Variants of a minibinder against a Pseudomonas DNA repair protein

The target was a DNA repair protein from Pseudomonas, possibly a single domain of it: MQMSELDYQQALLRYLAERPELAAQLGLGPSSGRPWQPGDLSELQIQHASRLFDEEARLRGMGNWELALSFIARTPQELKRMTLEAHREIAEMVDMEWDQYCQLNHLHC

Starting binder: SEEERKMEQKLAKELYNAYWRFRFMEGLSPSEAKKKVREIVIEEEKKAENPILLKILRIYKERAA

Predicted complex (target, then binder):
Amino acid sequence: MQMSELDYQQALLRYLAERPELAAQLGLGPSSGRPWQPGDLSELQIQHASRLFDEEARLRGMGNWELALSFIARTPQELKRMTLEAHREIAEMVDMEWDQYCQLNHLHC
Amino acid sequence: SEEERKMEQKLAKELYNAYWRFRFMEGLSPSEAKKKVREIVIEEEKKAENPILLKILRIYKERAA
């Protein structure tokens, strides 16, 4: 999957919704109570939230992309599909043949 | 070998994490983020002492050139 910036912002917002103390540190008040939307974050807020998100992923022993997909996917089937698409993007980034990548990562493609 | 496969998998994941940080924490474009990741590979090659890691880094460097 080629995650868009809006998809990534949605993951950050869902993470912050579970961590209201961190949202408060970023200046995101729950004053209205409505869910935050992509675009409600400034670039500085996105950068700060991204650092917190990366730390959370590290604490959980996973990649930040894995944590992001866990907040975006609506079903286990969608998570599995998105995970495979992320693996395709990794293979493209390192210029590795897909069959070779799948063998190295024990993926059934 | 199994050790080589685990090291390649770990390195690929670490490079993708770095790519994501450049894209979303530093606000770089995809091409700029890939360039930064390529620079990491080059620097790690200079420091690598593990021959398996060194082999893998050289492969990635040549593919990214």

All structures and binding effects described here were predicted by computation, and none was measured.

1. The first candidate put glutamate in place of the binder's Gln9, glutamine in place of Trp20 and lysine in place of Glu49. Gln9 had hydrogen-bonded to target Asn105, Trp20 had rested against target Met3, Tyr8, Asn64, Trp65 and Ala68, and Glu49, in a loop, had no steady partner. Predicted affinity decreased. The model could not place the binder reliably, perhaps because glutamine could not cover that largely nonpolar patch.

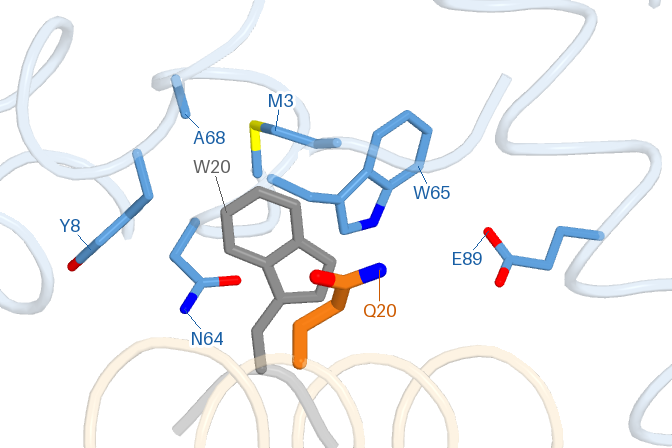
Glutamine (orange) in place of Trp20 (gray), with target residues including Tyr8 and Trp65 in blue. The close-ups each come from a single predicted structure, whose polar contacts are dashed; some don't hold up in repeat predictions, and the text doesn't count them.

2. Aspartate went in place of Met25, which had touched target Ser50 and Arg51, and methionine in place of Arg63, which had reached target Asp95 from the third helix. Predicted binding was weaker than for the parent sequence, still the starting binder. No dependable complex emerged to explain why.

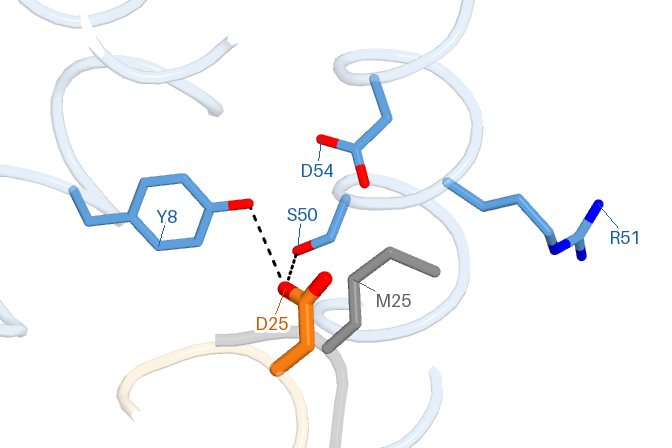
Aspartate in place of Met25, near target Ser50, Arg51 and Asp54.

3. The first helix took valine in place of Leu15, tryptophan in place of Tyr16 and asparagine in place of Tyr19. All three had touched target Met93, Leu15 only lightly, and Tyr16 had also met target Trp65, Glu89 and Ile90. This candidate was inferior by the score. Its position was uncertain, leaving the cause open.

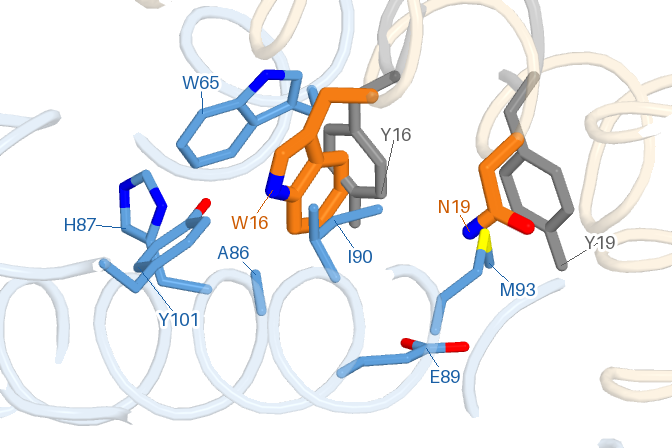
Tryptophan in place of Tyr16 and asparagine in place of Tyr19, near target Trp65, Glu89 and Met93.

4. Methionine went in place of Tyr16, removing a hydrogen bond to target Glu89, and aspartate in place of Arg21, removing a salt bridge to target Asp54. Predicted affinity increased greatly, and this became the parent sequence. The binder shifted: Met16 lay against target Trp65, Ala86, His87 and Ile90, while Asp21, Asn17 and Tyr19 hydrogen-bonded to target Asn64, Trp65 and Glu89, respectively. The new seating probably helped, though neither edit was tested alone.

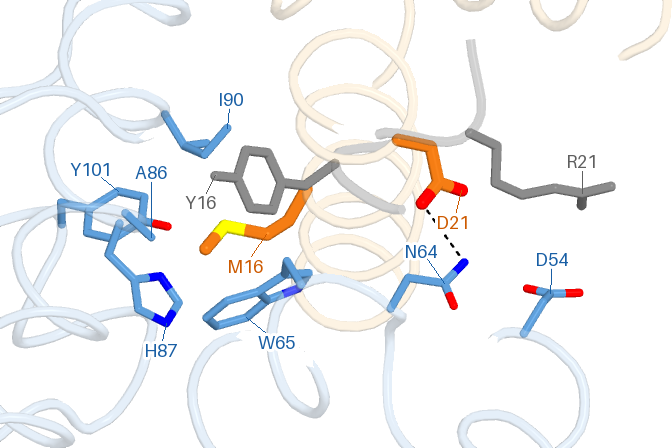
Methionine in place of Tyr16 and aspartate in place of Arg21, near target Asp54, Asn64, Trp65 and Ile90.

5. Next came phenylalanine in place of Glu8, serine in place of Asn17 and histidine in place of Lys34. The old residues had contacted target Leu104, Trp65 and Met93, respectively. Predicted binding was much weaker. Phe8 added target Met96 and His34 kept its partner, but Ser17 only grazed target Trp65, suggesting it was too short to preserve a useful hydrogen bond.

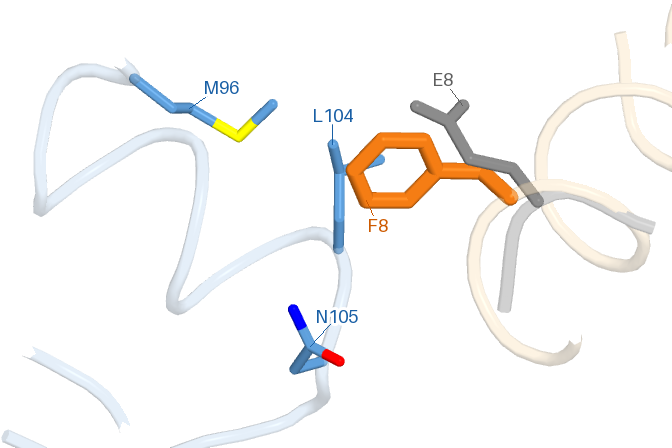
Phenylalanine in place of Glu8, near target Met96 and Leu104.

6. Methionine went in place of Lys13, which had brushed target Gly61, and threonine in place of Tyr60, then without a steady partner. Predicted affinity was lower. Met13 made no lasting contact, Thr60 skimmed target Val94, and binder Phe24 lost target Ala68. These small changes offered no clear explanation.

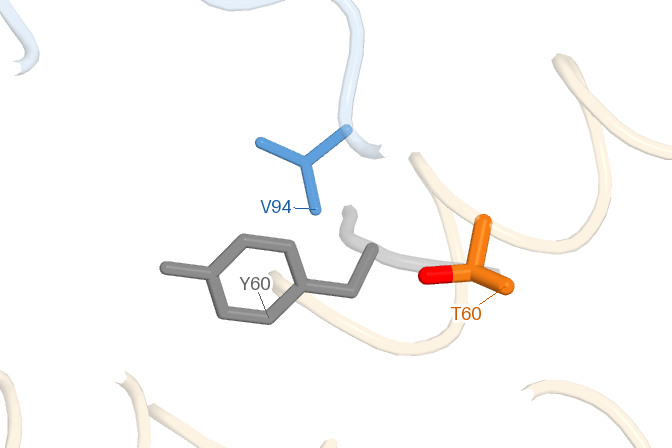
Threonine in place of Tyr60 near target Val94, with the old binder overlaid on the new pose.

7. This candidate carried isoleucine in place of Asn17, valine in place of Phe24 and glutamate in place of Lys34. Asn17 had hydrogen-bonded to target Trp65, Phe24 had covered target Met3, Ser4, Tyr8, Trp65 and Ala68, and Lys34 had touched target Met93. By the model, it was far less likely to bind. It found no convincing placement, plausibly because a hydrogen bond and a broad ring disappeared together.

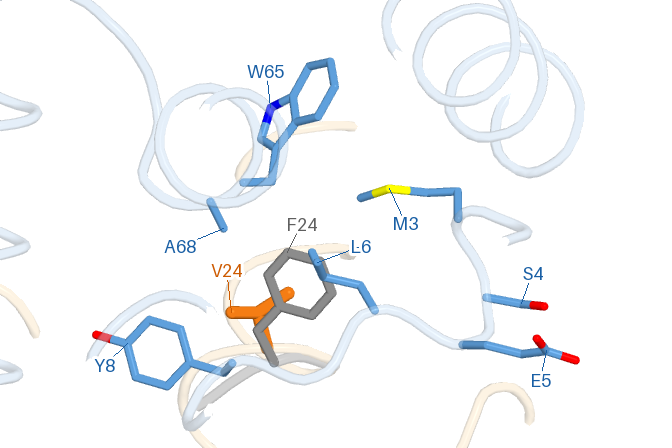
Valine in place of Phe24, near target Met3, Tyr8 and Trp65.

8. The edits were serine in place of Ala12, glutamine in place of Tyr19 and lysine in place of Tyr60. Only Tyr19 had made substantial contact, lying across target Glu89, Ile90 and Met93. Predicted affinity decreased sharply. No reliable complex resulted, but losing that ring seemed the likeliest cause.

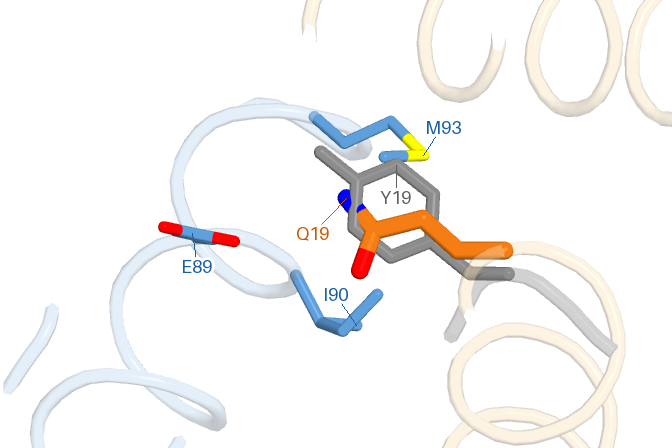
Glutamine in place of Tyr19, near target Glu89, Ile90 and Met93.

9. Isoleucine went in place of Tyr19, the hydrogen-bond partner of target Glu89, and tyrosine in place of Phe24, a neighbour of target Tyr8 and Trp65. Predicted binding was weaker. Ile19 kept the packing without the bond, while Tyr24 left those aromatic residues and hydrogen-bonded to the backbone of target Met3. The binder shifted and its Asn17 lost the bond to target Trp65, losses that may have outweighed new polar contacts.

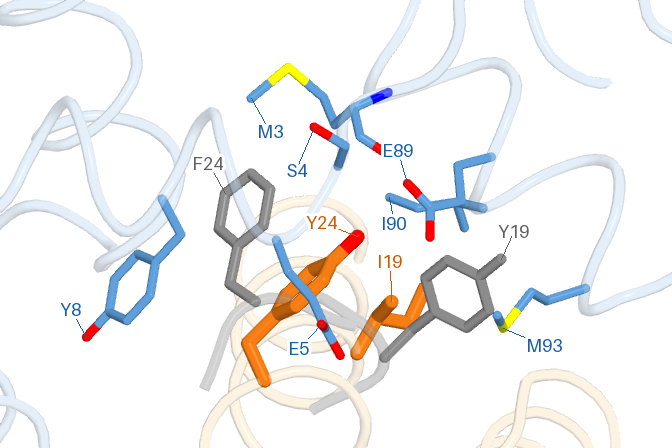
Tyrosine in place of Phe24 and isoleucine in place of Tyr19, near target Met3, Tyr8 and Glu89.

10. Leucine went in place of Ala12, which had scarcely reached target Asn105, and tyrosine in place of Met16, which had sat against target Trp65, Ala86, His87 and Ile90. Predicted affinity was much higher, and both edits were carried forward. Leu12 reached target Tyr101, Tyr16 kept methionine's partners except Ala86, and binder Trp20 and Tyr60 gained target Ile90 and Met96, respectively. Leucine may have filled space left by alanine, though its contribution was not isolated.

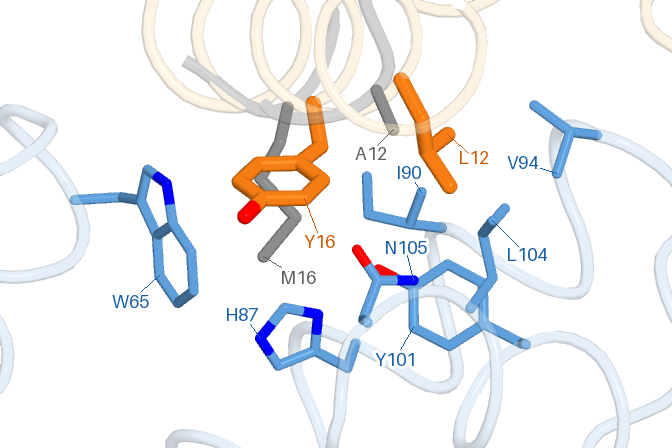
Tyrosine in place of Met16 and leucine in place of Ala12, near target Trp65, Ile90 and Tyr101.

11. The next candidate had methionine in place of Tyr16, leucine in place of Phe24 and lysine in place of Met25. Tyr16 had touched target Trp65, His87 and Ile90, and the other two had shared target Tyr8. It was superior by the score and became the parent sequence. Met16 regained target Ala86, Leu24 met target Leu6, Tyr8 and Trp65, and Lys25 added a salt bridge to target Asp54. That charge pairing may have helped, as may a new hydrogen bond from binder Trp20 to the backbone of target Ala86.

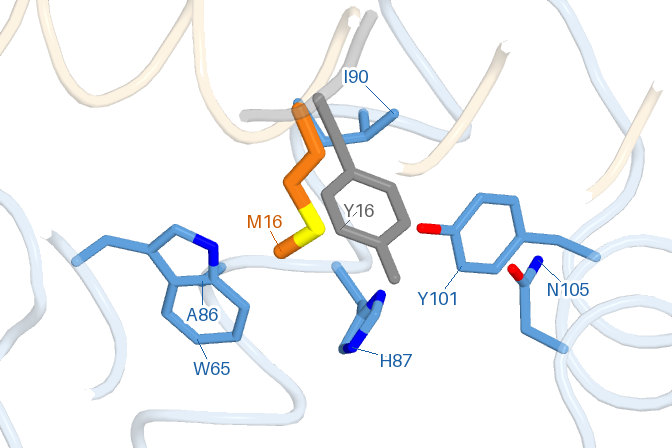
Methionine in place of Tyr16, near target Trp65, Ala86, His87 and Ile90.

12. Phenylalanine went in place of both Leu12 and Tyr19, and leucine in place of Ala64. Leu12 had contacted target Val94, Tyr101 and Leu104, Tyr19 had hydrogen-bonded to target Glu89, and Ala64 had grazed target Met93. Predicted affinity decreased. Phe12 and Leu64 made more contact, but Phe19 lacked the bonding hydroxyl and binder Met16 lost target Trp65. The added bulk may have unsettled neighbouring packing.

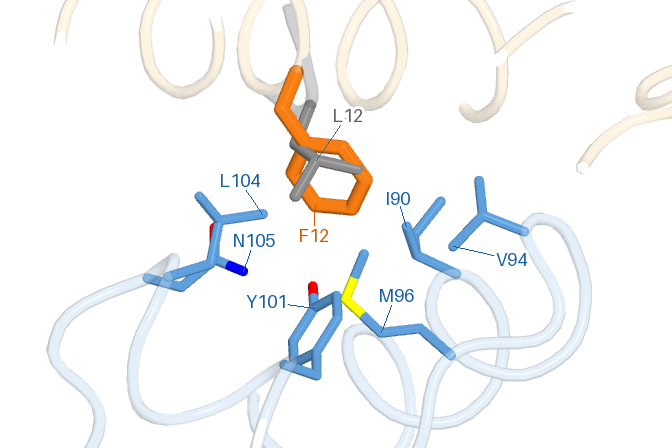
Phenylalanine in place of Leu12, near target Val94, Tyr101 and Leu104.

13. Glutamate went in place of Gln9, which had hydrogen-bonded to the target's His106 and Leu104 backbone, and alanine in place of Leu12, beside target Tyr101. The model made this candidate less likely to bind. Neither new residue held a contact, and binder Arg5 and Glu8 lost target Leu104, suggesting that this end of the helix had loosened.

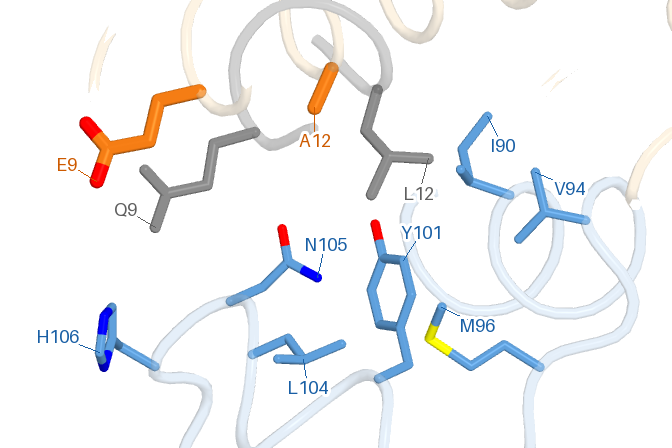
Alanine in place of Leu12 and glutamate in place of Gln9, near target Tyr101, Leu104 and His106.

14. This candidate put methionine in place of Glu8, which had leaned on target Leu104, and histidine in place of Arg23, which had formed a salt bridge with target Glu89. Predicted binding was far weaker. Met8 kept its partner, but His23 bonded instead to the backbone of target Met3. Shorter and mostly uncharged, histidine probably could not replace the ion pair.

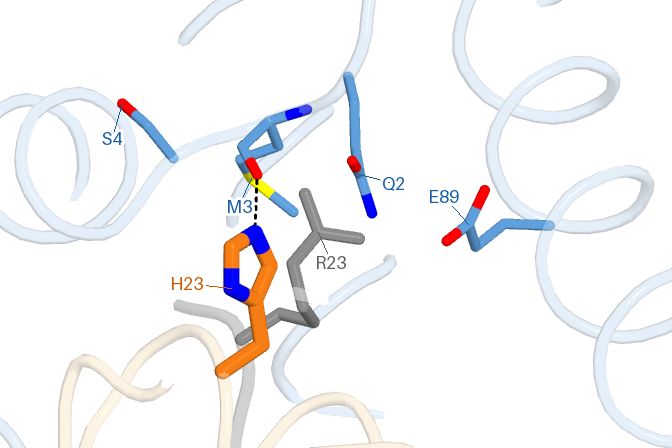
Histidine in place of Arg23, near target Met3 and Glu89.

15. Leucine went in place of Met16, and phenylalanine in place of both Trp20 and Leu24. All three had touched target Trp65. Predicted affinity was lower. Leu16 lost target Ala86 and His87, Phe20 could not bond to the backbone of target Ala86, and Phe24 lost target Tyr8 and Trp65. Hydrophobicity alone seemed insufficient here.

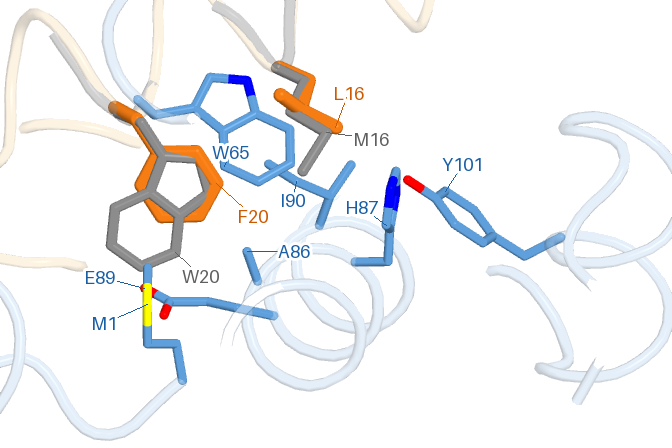
Phenylalanine in place of Trp20 and leucine in place of Met16, near target Trp65, Ala86 and Ile90.

16. Isoleucine went in place of Leu12, which had contacted target Val94, Tyr101 and Leu104, and lysine in place of Arg63, beside target Val94 and Asp95. Predicted affinity was essentially unchanged, and the parent sequence stayed. Ile12 retained only target Tyr101, while Lys63 kept both partners. Similar chemistry apparently sufficed.

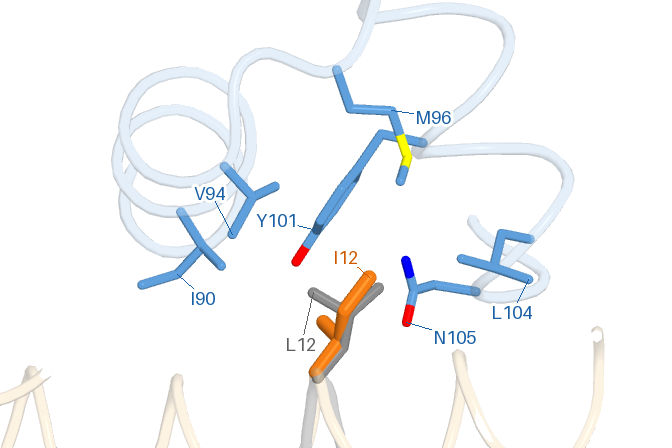
Isoleucine in place of Leu12, near target Val94, Tyr101 and Leu104.

17. Lysine went in place of both Leu12, on that same nonpolar patch, and Arg23, the partner of target Glu89. The candidate was far inferior by the score. Lys23 preserved the salt bridge, but Lys12 made only glancing contact, and binder Arg5, Glu8 and Gln9 lost interactions with target Leu104. A charge facing the nonpolar patch was the likelier cause.

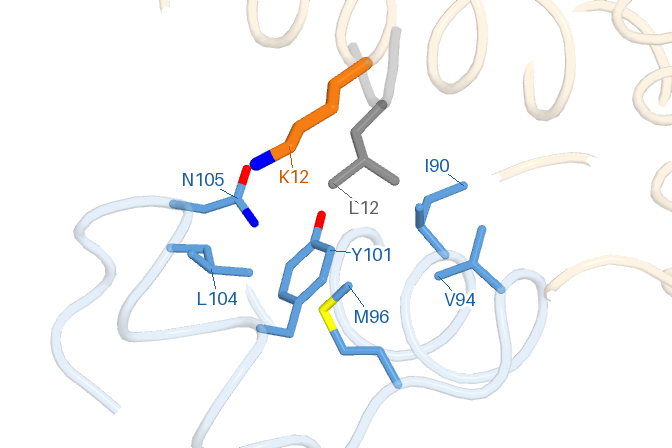
Lysine in place of Leu12, near target Tyr101, Leu104 and Asn105.

Candidate 11 ranked best overall, with a confidently modelled interface and far stronger predicted binding than the start, from which it differed by Leu12, Met16, Asp21, Leu24 and Lys25: SEEERKMEQKLLKELMNAYWDFRLKEGLSPSEAKKKVREIVIEEEKKAENPILLKILRIYKERAA

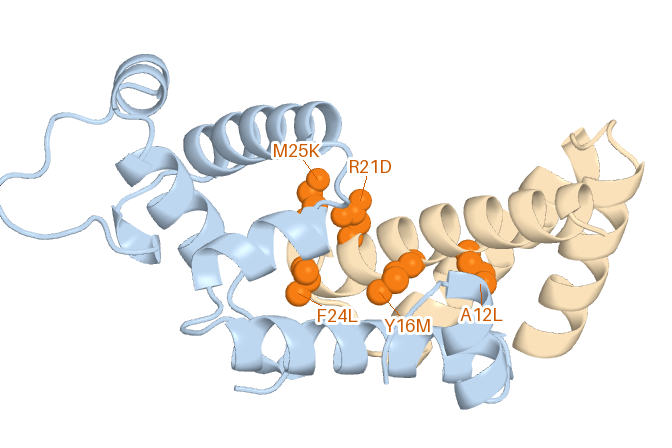
The final complex, with the target pale blue, the binder pale orange and side chains differing from the start as orange spheres.

The predictions favored an interface carried by the binder's first helix, although grouped edits left each preference an inference. Its nonpolar core comprised leucine or isoleucine at position 12 against target Tyr101, methionine or tyrosine at 16 against target Trp65 and Ile90, tryptophan at 20 beside target Ala86, and leucine at 24 against target Tyr8. Around it, the favored polar pairs, binder first, were Gln9 with His106 and the Leu104 backbone, Asn17 with Trp65, Asp21 with Asn64, Tyr19 and Arg23 with Glu89, and Lys25 with Asp54. The predictions disfavored candidates with a small, charged or aromatic residue at binder position 12, and those giving up the hydrogen bonds at 9, 17, 19 or 20 or the positive charge at 23.